# Side-chain replacements in a minibinder against a Chloroflexota metal-dependent hydrolase

The target was a metal-dependent hydrolase from a Chloroflexota bacterium, possibly a single domain of the protein. Its site was largely helical and nonpolar, bordered by loop residues. All structures and binding effects described here were computed, not measured.

Target sequence: MKLLPHTALSTAAGGLVWAITGEPASVPIAIAAGVLPDVDHLVDYYVKYVRRDGRFQFLLLHGWEYLLAGLIAYVFFLQEPWLLAAVAGYATQIAGDQLSHDRARWNTYLVTARAINGFRAPRHGGWGSGRAYQSLVESVPFGREALTRWFERRLPEE

Starting 90-residue binder: QRLRRRHRRRHHHHHHHHSARERRLQRKKQLKVLKIYKFLLKILRKELKNFIRENKHDDSPETKFDIKVAKIALTIADLLLKYIEAEIAA

The binder initially engaged the site through two helices. The first ran from target Trp18 and Pro24 past Thr11 and Ala8 to Leu4, while the second returned from the Met1 end towards Trp18. Each variant was made from, and compared with, the best design so far.

## E47D/L80A

For the E47D/L80A variant, predicted binding deteriorated sharply. Binder Asp47 still met target Leu4, but Ala80 lost the leucine's contact with target Gly15, and binder Tyr83 left target Trp18. Alanine was plausibly too short to fill the space over glycine, which has no side chain. The starting design was kept.

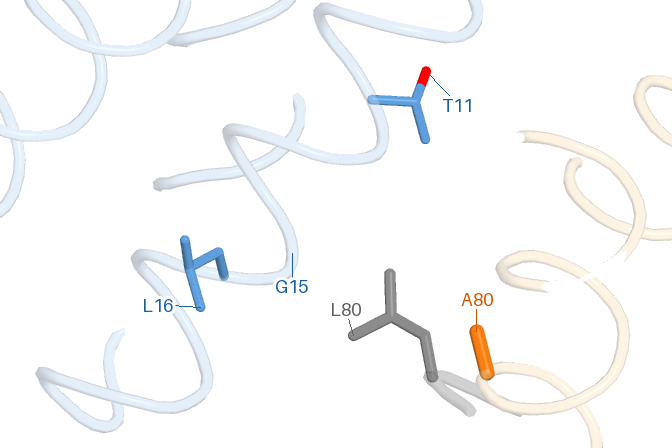
L80A near target Thr11, Gly15 and Leu16, with the old side chain gray, the new one orange and target residues blue. Each close-up shows one of several predicted models, with close polar atoms joined by dashes; the description keeps to bonds found in a majority of the models.

## L48T/Y83K

Computed binding strength for L48T/Y83K was higher than for the starting design. Binder Leu48 had rested against target Ala8, whereas Thr48 only grazed Leu4 and Ala8. Binder Lys83 retained the tyrosine's contact with target Trp18, whose ring can accommodate a lysine's aliphatic stem. These contacts did not explain the gain. Both replacements were carried forward.

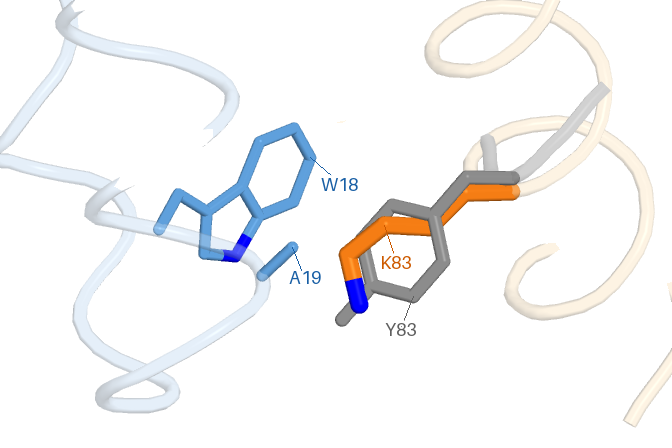
Y83K beside target Trp18 and Ala19.

## H13R/A77L

H13R/A77L was predicted to leave affinity essentially intact. Binder position 13 made no stable target contact with either side chain, and Leu77 merely brushed target Thr11, which alanine had not reached. Neither replacement was retained.

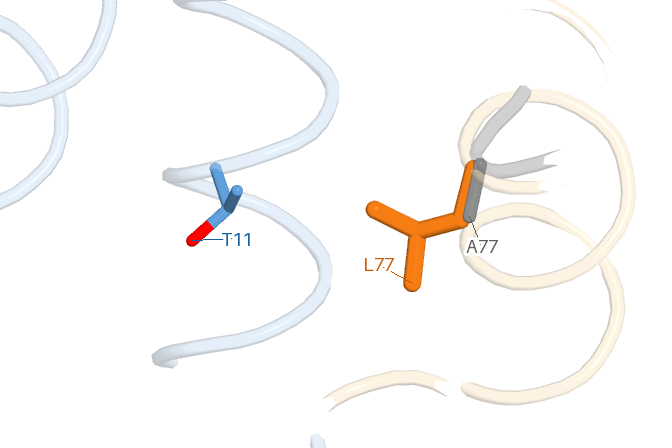
A77L near target Thr11.

## L44I/E87Q

For the L44I/E87Q variant, modelled binding weakened, and the pair was discarded. Binder Ile44 met target Ala8 and Thr11 as leucine had, and position 87 remained at the fringe of target Trp18. Isoleucine's branching near the backbone may have fitted less well, although the contacts showed no clear cause.

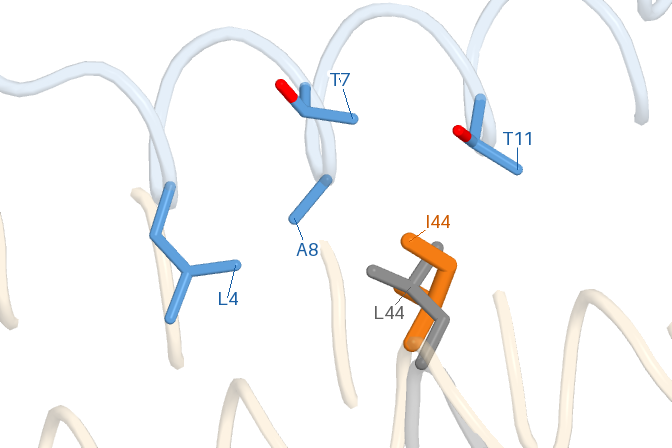
L44I among target Leu4, Thr7, Ala8 and Thr11.

## L44E/A73L

Predicted binding strength for L44E/A73L fell far below that of the best design so far, and no reliable complex emerged. Binder Leu44 and Ala73 had both lain against target Ala8. Burying a carboxylate there, or crowding the helices with a larger side chain, could each have been responsible. The variant was dropped.

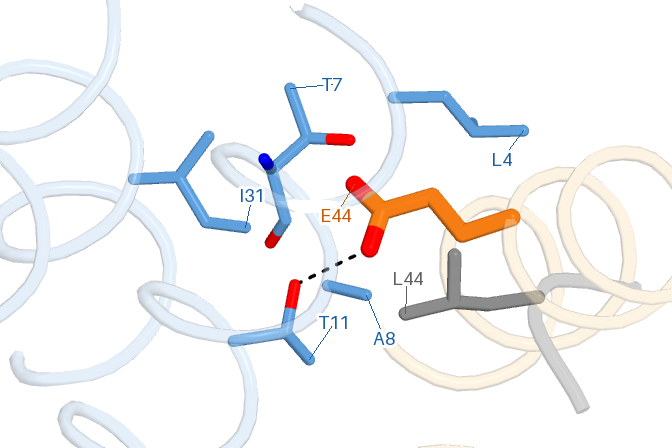
L44E with target Leu4, Thr7, Ala8, Thr11 and Ile31.

## V69T/K83Y/E87R

V69T/K83Y/E87R left expected affinity about level and was not adopted. Binder Thr69, similar in shape to valine, kept target Met1 and Leu9 but lost Pro5. The restored binder Tyr83 touched target Trp18 and Ala19, while Arg87 stayed marginal. Elsewhere, binder Glu62 settled against target Ser100 and His101, and binder Asp66 hydrogen-bonded to Ser100, without net benefit.

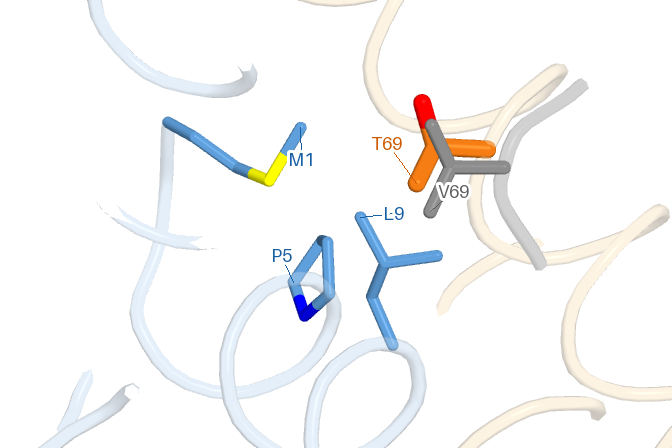
V69T beside target Met1, Pro5 and Leu9.

## F51I/K83V

For the F51I/K83V variant, computed binding deteriorated severely, leaving its placement uncertain. Binder Phe51 had spanned target Lys2, Leu4 and Pro5, and binder Lys83 had reached target Trp18. The shorter, β-branched replacements may have lacked the reach to cover these surfaces. Neither was kept.

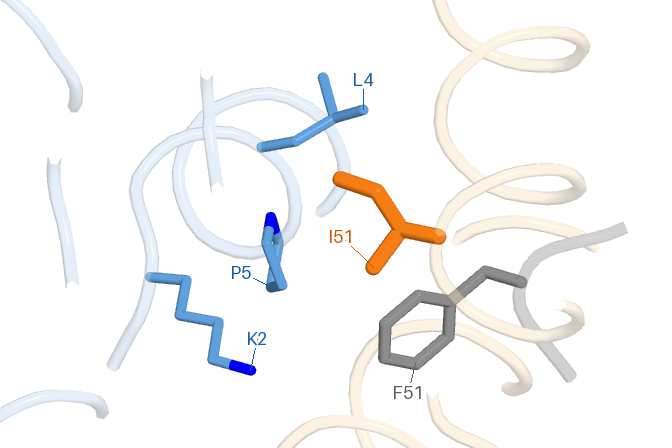
F51I near target Lys2, Leu4 and Pro5.

## Y37E/L41I/L44F

Modelled binding strength for Y37E/L41I/L44F was much lower, with no dependable bound arrangement, and the variant was rejected. Binder Tyr37 had contacted target Trp18, Pro24 and Val27 and hydrogen-bonded to the Pro24 backbone, a combination glutamate would struggle to reproduce. Binder Leu41 had only skimmed target Thr11, but phenylalanine at 44 may have overfilled the space over target Ala8 and Thr11.

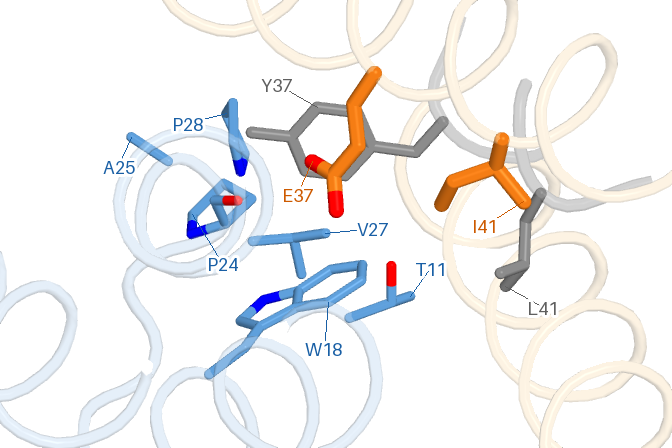
Y37E and L41I with target Thr11, Trp18, Pro24 and Val27.

## E47I/F65Q

E47I/F65Q was predicted to diminish affinity greatly, and the binder could not be placed reliably. Binder Glu47 had lain against target Leu4, and binder Phe65 against target Leu99 and Ser100. Losing the aromatic cover was a plausible cause, though the effect of Ile47 could not be separated. Both replacements were abandoned.

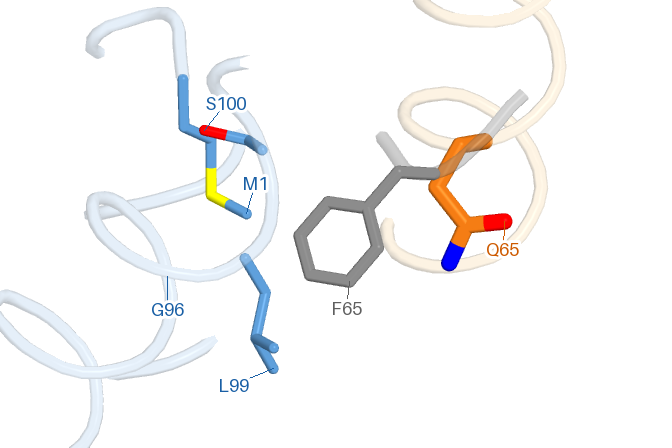
F65Q near target Met1, Gly96, Leu99 and Ser100.

## V69N/L80P

For the V69N/L80P variant, expected binding worsened markedly. Binder Asn69 kept target Met1 and Leu9 but lost Pro5. Binder Pro80 retained target Gly15 and added Trp18, and binder Ala73 gained target Leu9. Despite these additions, proline may have strained the helix, and asparagine's amide was probably ill suited to its nonpolar neighbours. The pair was set aside.

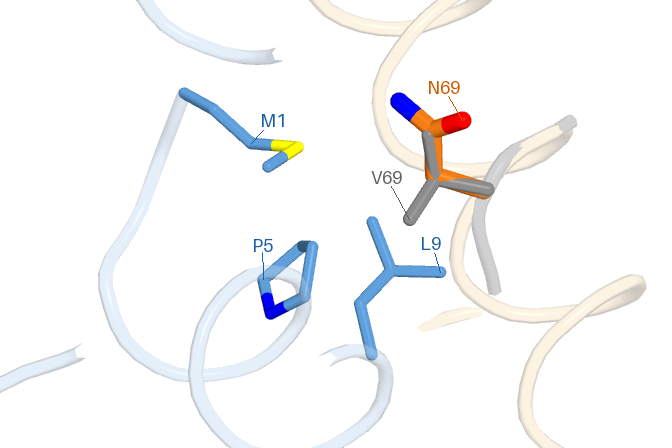
V69N beside target Met1, Pro5 and Leu9.

## H17K/K35Y

Computed binding strength for H17K/K35Y was level with the best design so far, which remained in place. Neither binder position engaged the target consistently before or after replacement, in keeping with the neutral result.

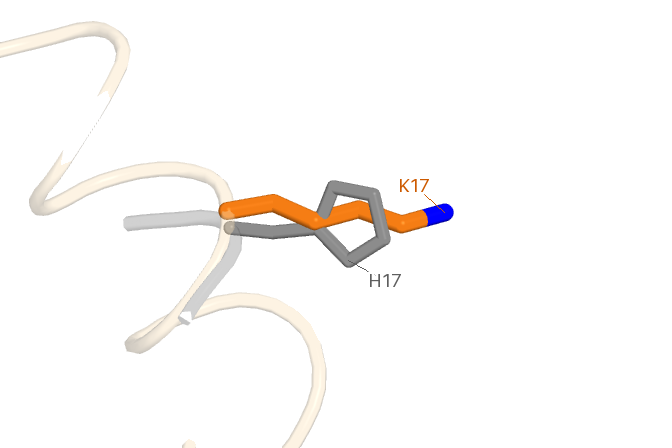
H17K, with no target residue close enough to be drawn.

## Y37W/L41I/I76V

Y37W/L41I/I76V reduced predicted affinity steeply and gave no trustworthy complex. Tryptophan kept binder position 37 aromatic, but was bulkier and lacked the hydroxyl suited to the target Pro24 backbone. Valine shortened binder Ile76, which had contacted target Ala12 and Leu16. Either could have mattered, as could the change at the peripheral binder Leu41. None was retained.

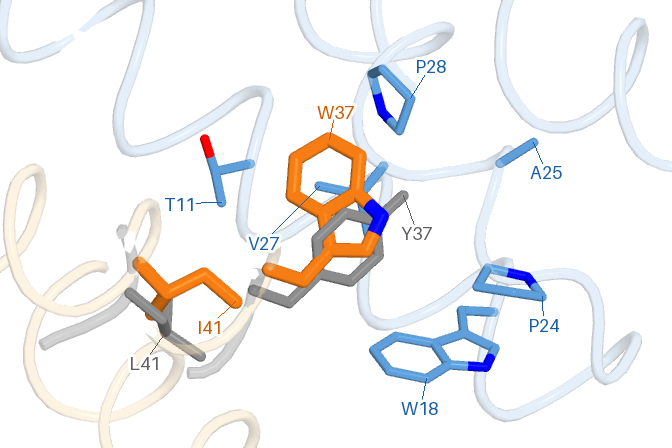
Y37W and L41I with target Thr11, Trp18, Pro24 and Val27.

## I76M/I84W

For the I76M/I84W variant, modelled binding declined greatly. Binder Met76 kept target Ala12 but lost Leu16. Binder Trp84 extended the isoleucine's contact with target Trp18 to Val27, while binder Tyr37 lost its hydrogen bond to the target Pro24 backbone. The larger ring may have disturbed that tyrosine. The variant was discarded.

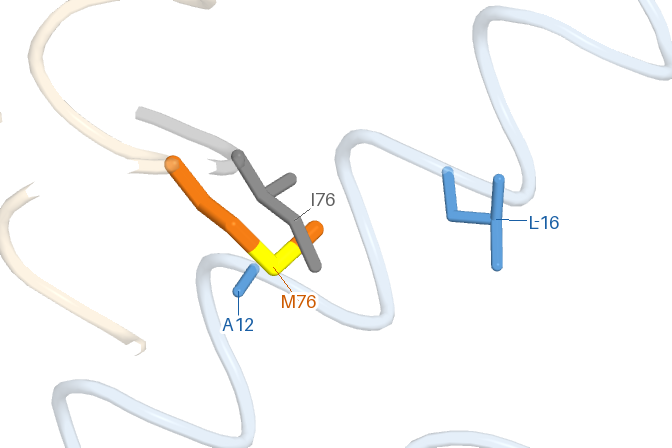
I76M beside target Ala12 and Leu16.

## E62Y/L80Q

Predicted binding strength for E62Y/L80Q was far lower, and neither replacement was kept. Binder position 62 stayed loosely associated with target Ser100 and His101. Binder Gln80 still covered target Gly15 and added a hydrogen bond to the Thr11 backbone. However, the first helix appeared to shift: binder Tyr37 exchanged target Trp18 and Val27 for Pro28, binder Leu44 gained target Thr7, and binder Glu47 lost target Leu4. The new hydrogen bond apparently did not compensate.

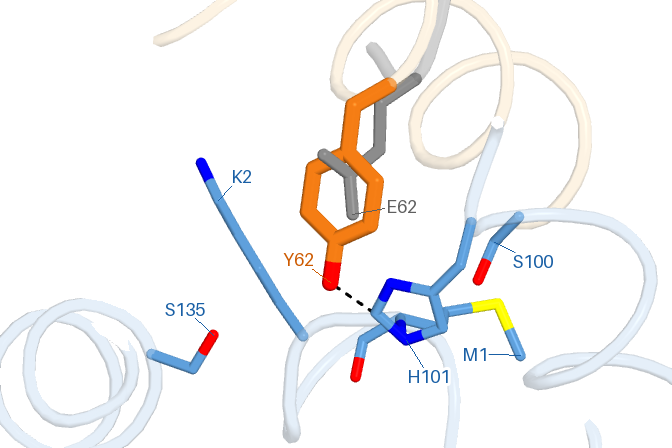
E62Y near target Met1, Lys2, Ser100 and His101.

## Y37D/V69L/L80V

Y37D/V69L/L80V was expected to diminish affinity drastically, with the binder's position unresolved. Aspartate replaced the ring of binder Tyr37 with a short, charged group facing a nonpolar patch. Leucine enlarged binder position 69 near target Met1, Pro5 and Leu9, while valine shortened position 80 over target Gly15. Any of these could have spoiled the fit, and all were dropped.

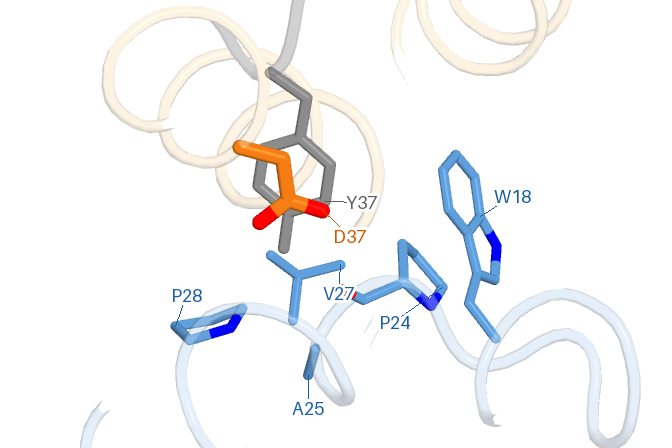
Y37D near target Trp18, Pro24, Val27 and Pro28.

## N55L/A73I/I84T

For the N55L/A73I/I84T variant, computed binding deteriorated heavily, and no credible complex formed. Binder Asn55 had only grazed target Lys2. Isoleucine, like leucine earlier, may have been too bulky where binder Ala73 faced target Ala8, and threonine offered target Trp18 less nonpolar surface than binder Ile84 had. The variant was rejected.

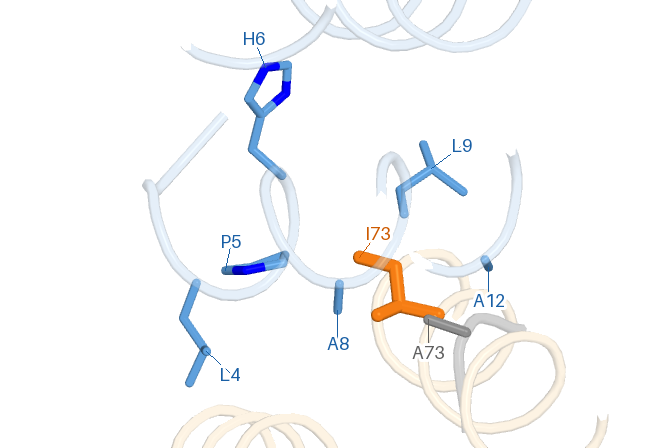
A73I, laid onto the earlier design's pose, near target Pro5, Ala8, Leu9 and Ala12.

## H14K/L40Y/A70S

Modelled binding strength for H14K/L40Y/A70S was higher than for the best design so far. Binder Leu40 had made no persistent target contact, but Tyr40 lay against target Thr11 and Ile31 and hydrogen-bonded to Thr11. Binder Ser70 newly brushed target Pro5, while position 14 remained uninvolved. Binder Glu62 and Asp66 gained a contact and a hydrogen bond, respectively, with target Ser100, and binder Val69 lost target Pro5. Tyr40 offered the most direct explanation, but was not tested alone. All three replacements were carried forward.

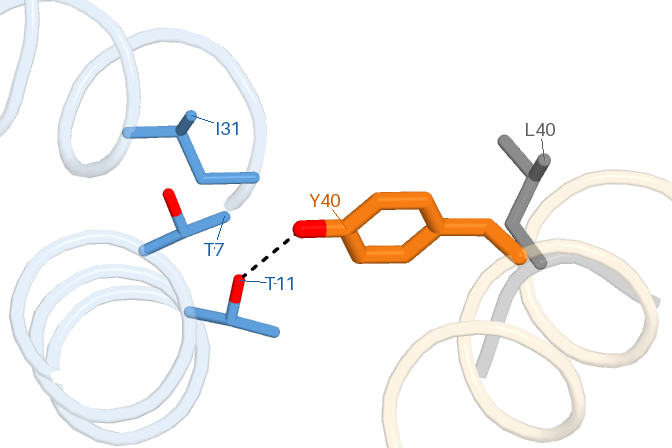
L40Y beside target Thr7, Thr11 and Ile31.

## Final design and target preferences

The best design overall carried H14K/L40Y/L48T/A70S/Y83K. Its interface was modelled with confidence, and its predicted binding was far stronger than that of the starting design.

Final sequence: QRLRRRHRRRHHHKHHHHSARERRLQRKKQLKVLKIYKFYLKILRKETKNFIRENKHDDSPETKFDIKVSKIALTIADLLLKKIEAEIAA

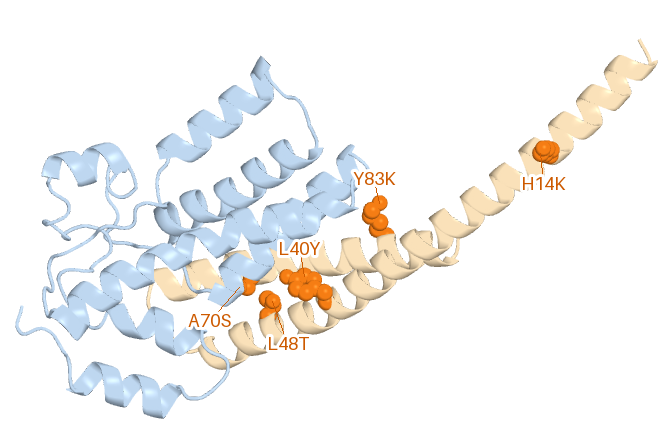
The final complex, with the target pale blue, the binder pale orange and side chains differing from the start as orange spheres.

Because replacements were always combined, preferences at individual positions remained inferences. Around target Trp18, the predictions favored binder Leu34, Ile84 and Tyr37, whose ring and hydrogen bond suited the Pro24 patch, with lysine or tyrosine at 83. Along the target's first helix, they favored closely matched nonpolar side chains: binder Leu44 and the small Ala73 at target Ala8, Ile76 at target Ala12 and Leu16, and Leu80 over target Gly15. Binder Tyr40 extended this surface with a ring and a hydrogen bond to target Thr11.

At the other end, the favored design kept the aromatic binder Phe51 and Phe65 over target Leu4 and Leu99, respectively. It used a compact valine at 69, where threonine was also tolerated, and binder Asp66 for hydrogen bonds to target Ser100 and the Lys2 backbone. Binder Glu62 touched target Ser100 but lay near the like-charged Asp102, a possible liability.

The predictions argued against acidic side chains at binder positions 37 and 44, extra bulk at 37, 73 and 84, loss of the phenylalanines, and shorter, polar or helix-breaking residues at 80. Added contacts did not rescue variants in which this central fit was altered.